# Side-chain changes in a minibinder for a bacterial TPR domain protein

## The starting interface

The target was a bacterial TPR domain protein, and the starting design an 81-residue minibinder. All structures and binding effects described here were computed, not measured.

Target sequence: MAETSEISGSLIPLARREAMILLEAGYLWLDMGQFDKAREVFAGAVVLMPRSEVPQLAMGSLEFAQGRHDKALQAYRAAQRLAPQSALPRAHVGEALLFMGKVPEALKELKAAMELEPEGDGARLAQSLLEAKEAGALPPPSARR

Starting design: MKMSKKEKKKILKKALKLHLIIAKLARKLADSDDSGKSESLIKSIEKLLKVALDIVDKFGKNKDYVDEDEFDKIFEEVFKD

In silico complex, binder last:
Amino acid sequence: MAETSEISGSLIPLARREAMILLEAGYLWLDMGQFDKAREVFAGAVVLMPRSEVPQLAMGSLEFAQGRHDKALQAYRAAQRLAPQSALPRAHVGEALLFMGKVPEALKELKAAMELEPEGDGARLAQSLLEAKEAGALPPPSARR
Amino acid sequence: MKMSKKEKKKILKKALKLHLIIAKLARKLADSDDSGKSESLIKSIEKLLKVALDIVDKFGKNKDYVDEDEFDKIFEEVFKD
């Protein structure tokens, strides 16, 4: 973990389009259900973009898609630390907590996301999750073990 | 000079596999303690990122733009141990 950050953080500036295409490739593997391949791409993206929250959000989405909500939470919190003023990581933290059954904590995070960027994608995600919870439309929390 | 759907899918699949190679090299770079190996890995990653960009730019314009022999050579070089 420390070894990865130590070497990669200084060596390769990525153009914006190069970064976007790399992440899109990871999401395509994920959409095809190829979780190991998606993980490999996103792990490489973390190495190549260590100061960006975006690869960490992608890793979180990968873990969330597999029902690994505790590991998704870890990745989303890493994204939040990298971009503390961005609503999207915070909304995803709230999402993971909600699916883990940690409702009071989740509500705090979702409301904070809406306050950070009321017109952004993070606020829209948070609003949708709150509405789904209130309507009883969310699946029950995963087996808490 | 338009590619068929089958040819487009084949090239897209190679582009996806190219990004697996890029990611694998990036992780090797992160584990490298040798400055000579690190510099070689950086040059390889930069080259492959340019190839990936070129594929995507030309794929979106429906032009023949990927030399399959060159592309296959890159894949073989990285996946062949």

On binder helix 1, Leu16, His19, Leu20 and Ala23 covered a helical target surface including Leu22, Ala25, Leu28, Trp29, Glu40 and Val41. Further along, binder Ala26 and Ala30 met target Val47, and binder Leu29 reached the target loop at Leu11 and Ile12. Helix 2 ran from that loop to target Ile21, with a salt bridge from binder Asp57 to target Arg17.

Each candidate was made from, and compared with, the best design so far. All changes refer to the binder.

## The inner faces of the binder helices

The p.Leu49Gln candidate was predicted to bind far less tightly than the starting design. Leu49, on helix 2, had rested against target Leu14 and Glu18, whereas the variant could not be placed reliably. A polar amide probably made a poor substitute for leucine in this nonpolar contact.

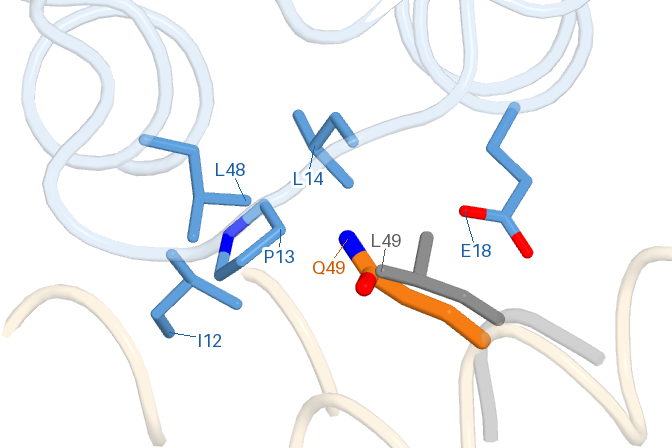
p.Leu49Gln near target Leu14 and Glu18, with the old side chain gray, the new one orange and target residues blue. In every panel, a dashed line is a polar contact in that particular model; a bond that most other predictions lack is treated as absent in the text.

The change p.Ala23Ile was predicted to hurt binding greatly. Ala23, on helix 1, had sat against target Glu40 and Val41, and with isoleucine no dependable binding geometry emerged. The helices likely approached too closely here for a branched side chain.

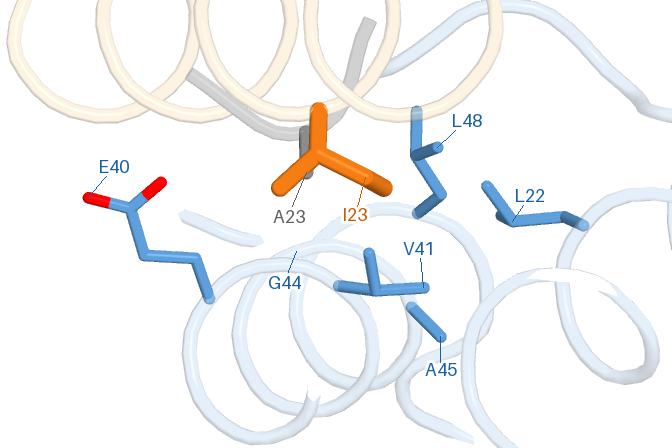
p.Ala23Ile near target Glu40, Val41 and Gly44.

With p.Ala15Trp introduced, binding was expected to improve greatly, and the change was kept. Ala15, on helix 1, had made no consistent contact, but tryptophan reached target Ile21 and Ala25, plausibly covering exposed nonpolar surface with its broad ring. Binder Lys17 also gained contact with target Trp29, while binder Leu49 lost target Leu14.

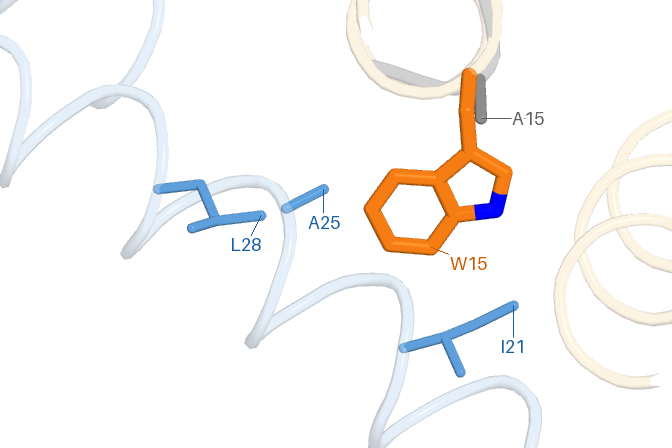
p.Ala15Trp near target Ile21, Ala25 and Leu28.

## Helix 2 and the target loop

For p.Ile45Gln + p.Glu46Asp, modelled binding was much looser. Ile45 had leaned on target Ile12, and Glu46 had grazed target Ile12 and Pro13. The variant's placement was uncertain. Losing a hydrophobic partner for the loop was a plausible cause, although aspartate also favors helices less than glutamate.

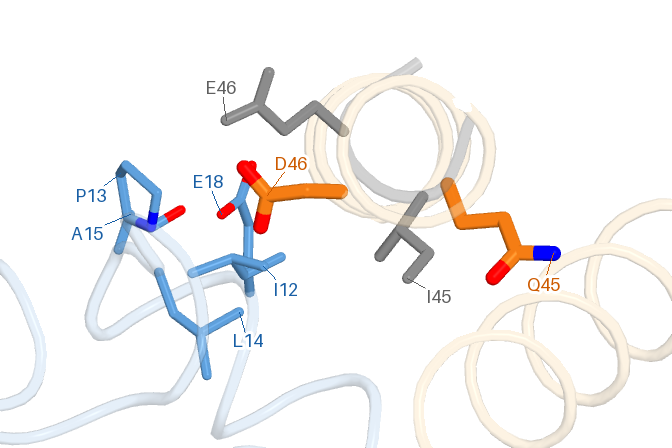
p.Ile45Gln + p.Glu46Asp laid onto the earlier design's pose, near target Ile12, Pro13 and Leu14.

The p.Lys37Glu + p.Glu46Gln candidate was predicted to bind more tightly, and both changes were carried forward. Binder position 37 made no lasting contact with either side chain, and Gln46 brushed target Ile12 and Pro13 just as glutamate had. The contacts did not explain the gain.

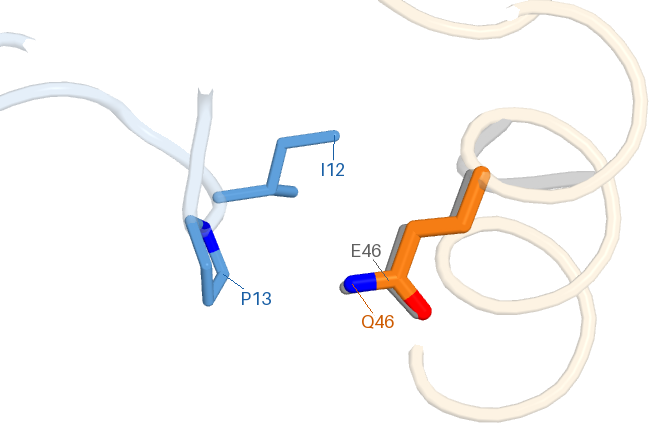
p.Glu46Gln near target Ile12 and Pro13.

## Contacts along the target's helices

The change p.Leu16Ile was predicted to hurt binding. Leu16, on helix 1, had contacted target Ala25, Leu28 and Trp29. Isoleucine kept the latter two and a backbone hydrogen bond to Trp29 but lost Ala25, while binder Trp15 gained target Leu28. Since the residues are isomers, shape was the likely difference: isoleucine branches closer to the backbone.

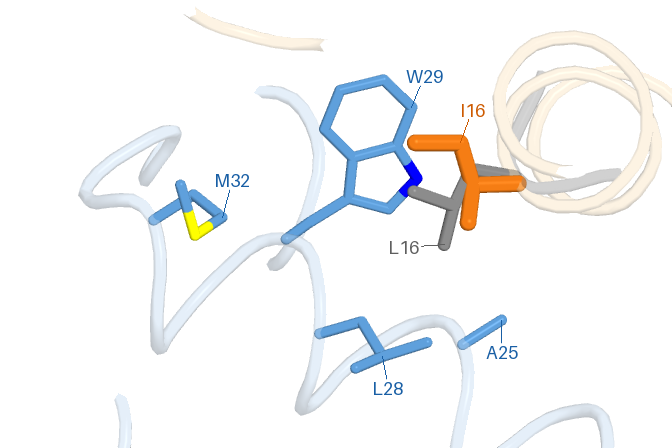
p.Leu16Ile near target Ala25, Leu28 and Trp29.

With p.Ala52Ser introduced, binding was expected to stay about the same, and the change was not kept. Both residues only skimmed target Ile21 from helix 2, so the added hydroxyl apparently had little to disturb.

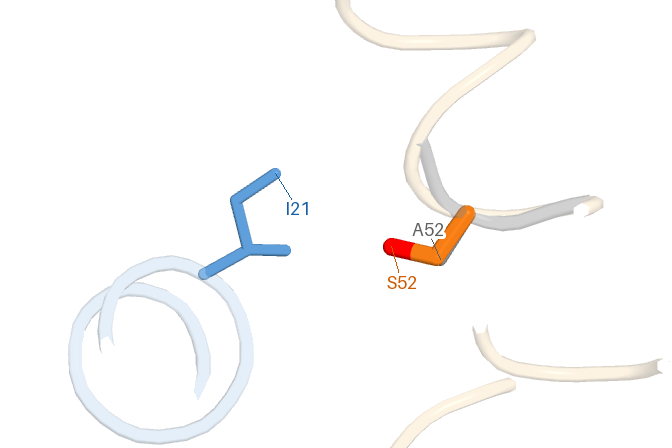
p.Ala52Ser near target Ile21.

For p.Ala23Gly + p.Ile42Lys, modelled binding was about level with the best design so far, which was retained. Gly23 exchanged alanine's packing for glancing contact with target Glu40 and Gly44. Lys42, on helix 2, still met target Ile12, presumably through its hydrocarbon stem. Binder Leu20 lost target Val41, but binder Lys24 gained target Glu40 and binder Ala26 gained target Gly44 and Val47, perhaps compensating.

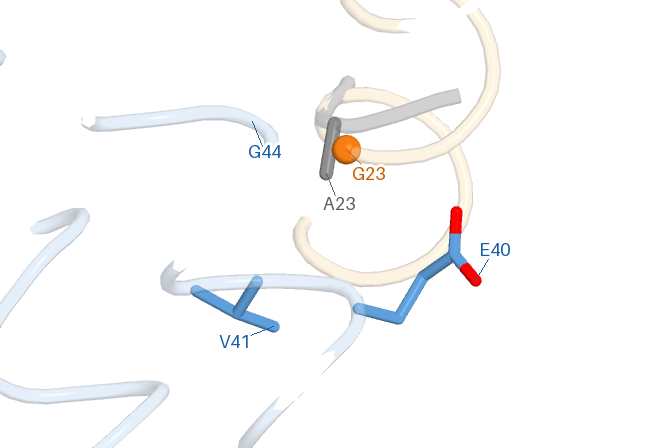
p.Ala23Gly near target Glu40, Val41 and Gly44.

The p.Leu29Ile + p.Leu53Pro candidate was predicted to bind far less tightly. Leu29 had touched target Leu11, and Leu53 had spanned target Arg17, Glu18 and Ile21. The variant had no trustworthy docked position. Proline, lacking a backbone amide hydrogen, may have disrupted helix 2, though its effect was not isolated.

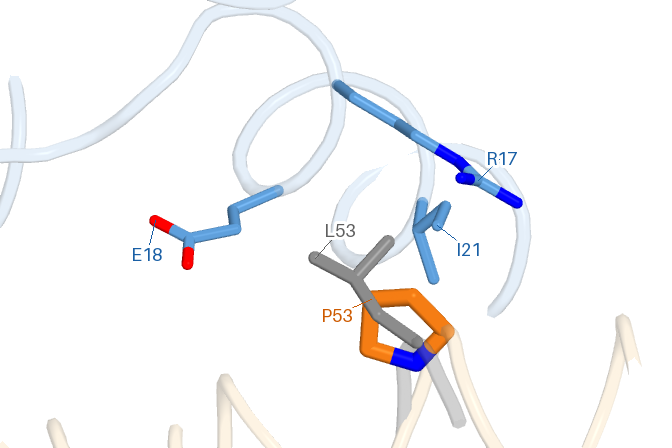
p.Leu53Pro near target Arg17, Glu18 and Ile21.

The pair p.Ala23Arg + p.Gln46Tyr was predicted to hurt binding severely. It enlarged both the alanine facing target Glu40 and Val41 and the glutamine at the edge of the target loop, and left the complex poorly defined. Arginine might have paired with Glu40, but crowding, as suspected for Ile23, seemed more likely. Tyrosine may also have contributed.

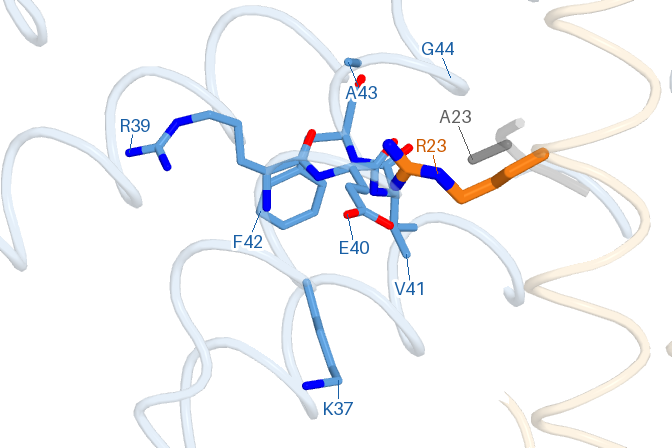
p.Ala23Arg laid onto the earlier design's pose, near target Glu40, Val41 and Gly44.

With p.Ile42Lys + p.Leu53Val introduced, binding was expected to improve, and both were kept. Lys42 preserved the contact with target Ile12, while the shorter Val53 held target Glu18 and Ile21 but gave up Arg17. Binder Trp15, Leu49 and Val56 gained target Leu28, Leu14 and Ile21, respectively, suggesting a closer fit. Lys42 had earlier appeared in a neutral pair, which hinted at valine as the cause without proving it.

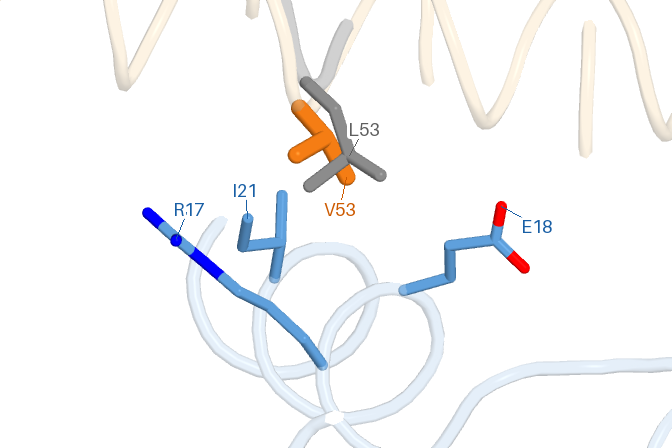
p.Leu53Val near target Arg17, Glu18 and Ile21.

## Helix 1 and its neighbors

For p.Leu16Phe + p.Arg27Phe, modelled binding was looser. Phe16 kept packing against target Leu28 and Trp29 but lost Ala25 and the backbone hydrogen bond. Phe27 settled onto target Ala43 and Val47, which arginine had only grazed. Binder His19 gained target Ile21, and binder Ala23 lost target Val41. A poorer fit at position 16 may have outweighed the new contacts.

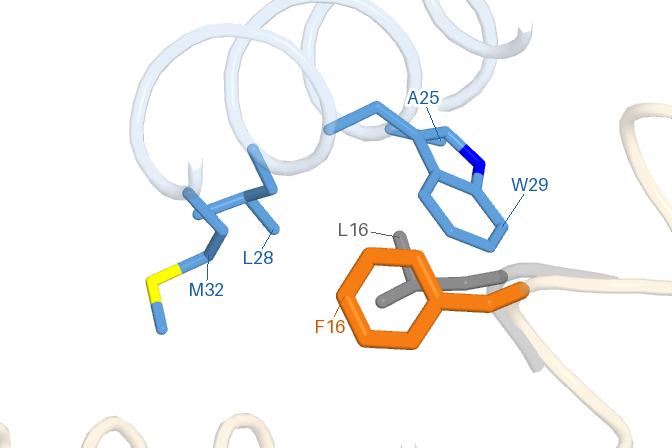
p.Leu16Phe near target Ala25, Leu28 and Trp29.

The p.Leu16Val + p.Ile22Thr candidate was predicted to bind far less tightly. Val16 retained only packing against target Trp29, without the hydrogen bond, while Thr22, like isoleucine, lay at the fringe of target Leu22. Binder His19 gained target Ile21, but binder Trp15 and Leu49 lost target Leu28 and Leu14. Valine was probably too short, although threonine could also have destabilized the helix.

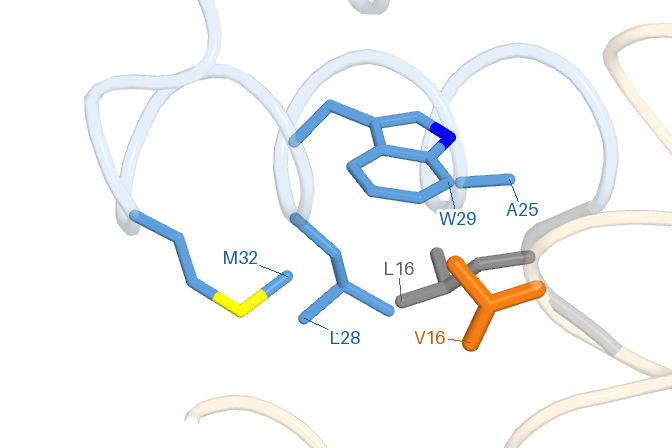
p.Leu16Val near target Ala25, Leu28 and Trp29.

The pair p.Arg27Leu + p.Leu29Met was predicted to leave binding essentially unchanged and was not kept. Leu27 engaged target Ala43, Gly44 and Val47, and Met29 reached target Ile12 as well as Leu11. Binder Ala23 and Lys24 gained target Glu40, while binder Trp15 lost target Leu28. Broader contact thus brought no net predicted benefit.

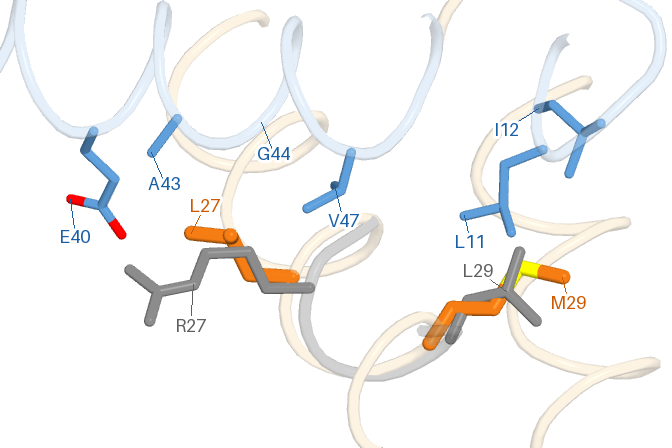
p.Arg27Leu + p.Leu29Met near target Leu11, Ile12, Ala43, Gly44 and Val47.

With p.Leu12Asp + p.Leu20Arg introduced, binding was expected to weaken greatly. Asp12 lost leucine's light touch on target Leu28. Leu20 had nestled among target Trp29, Lys37, Glu40 and Val41, whereas arginine kept the first two, lost Val41 and formed a salt bridge with Glu40. Binder Lys24 also bridged to Glu40, and binder His19 gained target Ile21. The ion pairs apparently could not repay the loss of the leucines.

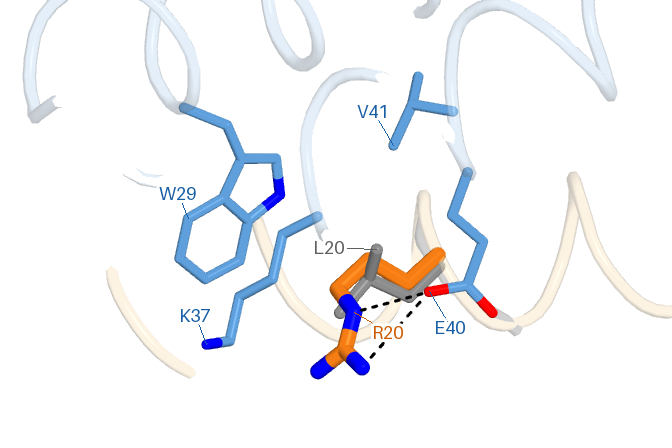
p.Leu20Arg near target Trp29, Lys37, Glu40 and Val41.

For p.Trp15Ala + p.Gln46Glu, modelled binding was much looser. Alanine forfeited tryptophan's contacts with target Ile21, Ala25 and Leu28, while Glu46 pressed more closely on target Ile12 and Pro13. Given the earlier gain from tryptophan alone, its removal was probably the main cause.

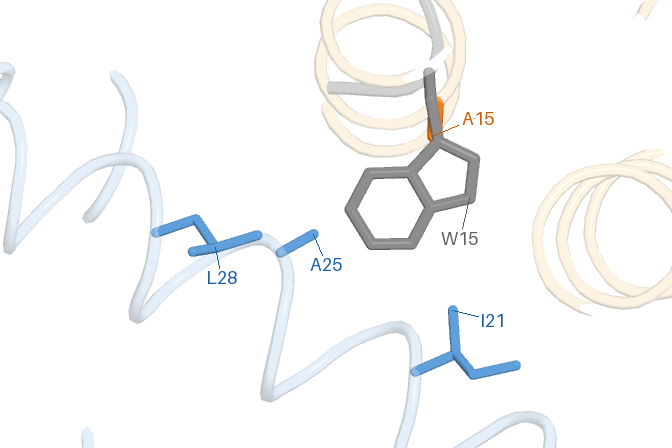
p.Trp15Ala near target Ile21, Ala25 and Leu28.

## The final interface

The best design overall carried p.Ala15Trp + p.Lys37Glu + p.Ile42Lys + p.Glu46Gln + p.Leu53Val. It had a confidently modelled interface and was predicted to bind far more tightly than the start.

Final design: MKMSKKEKKKILKKWLKLHLIIAKLARKLADSDDSGESESLKKSIQKLLKVAVDIVDKFGKNKDYVDEDEFDKIFEEVFKD

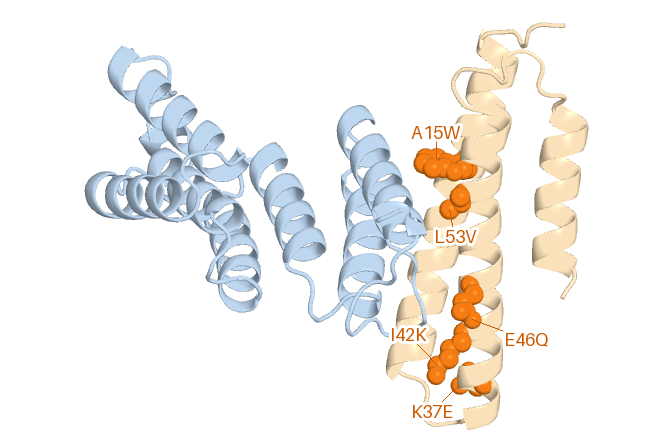
The final complex, with the target pale blue, the binder pale orange and side chains that differ from the start as orange spheres.

The predictions favored a closely fitted, largely hydrophobic face. On helix 1, this meant tryptophan at 15 over target Ile21, Ala25 and Leu28, leucine at 16 against target Ala25, Leu28 and Trp29, and a small residue at 23 beside target Val41. Paired changes also supported leucine at 20, between target Trp29 and Val41.

On helix 2, they favored leucine at 49 against target Leu14 and, less certainly, isoleucine at 45 against target Ile12 and valine at 53 against target Ile21. Binder Asp57 retained its salt bridge to target Arg17 but was never varied. Position 42 accepted lysine, and position 52 serine.

The predictions argued against bulk at 23, reshaping Leu16, proline within helix 2, and polar or charged replacements at 20, 45 and 49, even where a new salt bridge formed.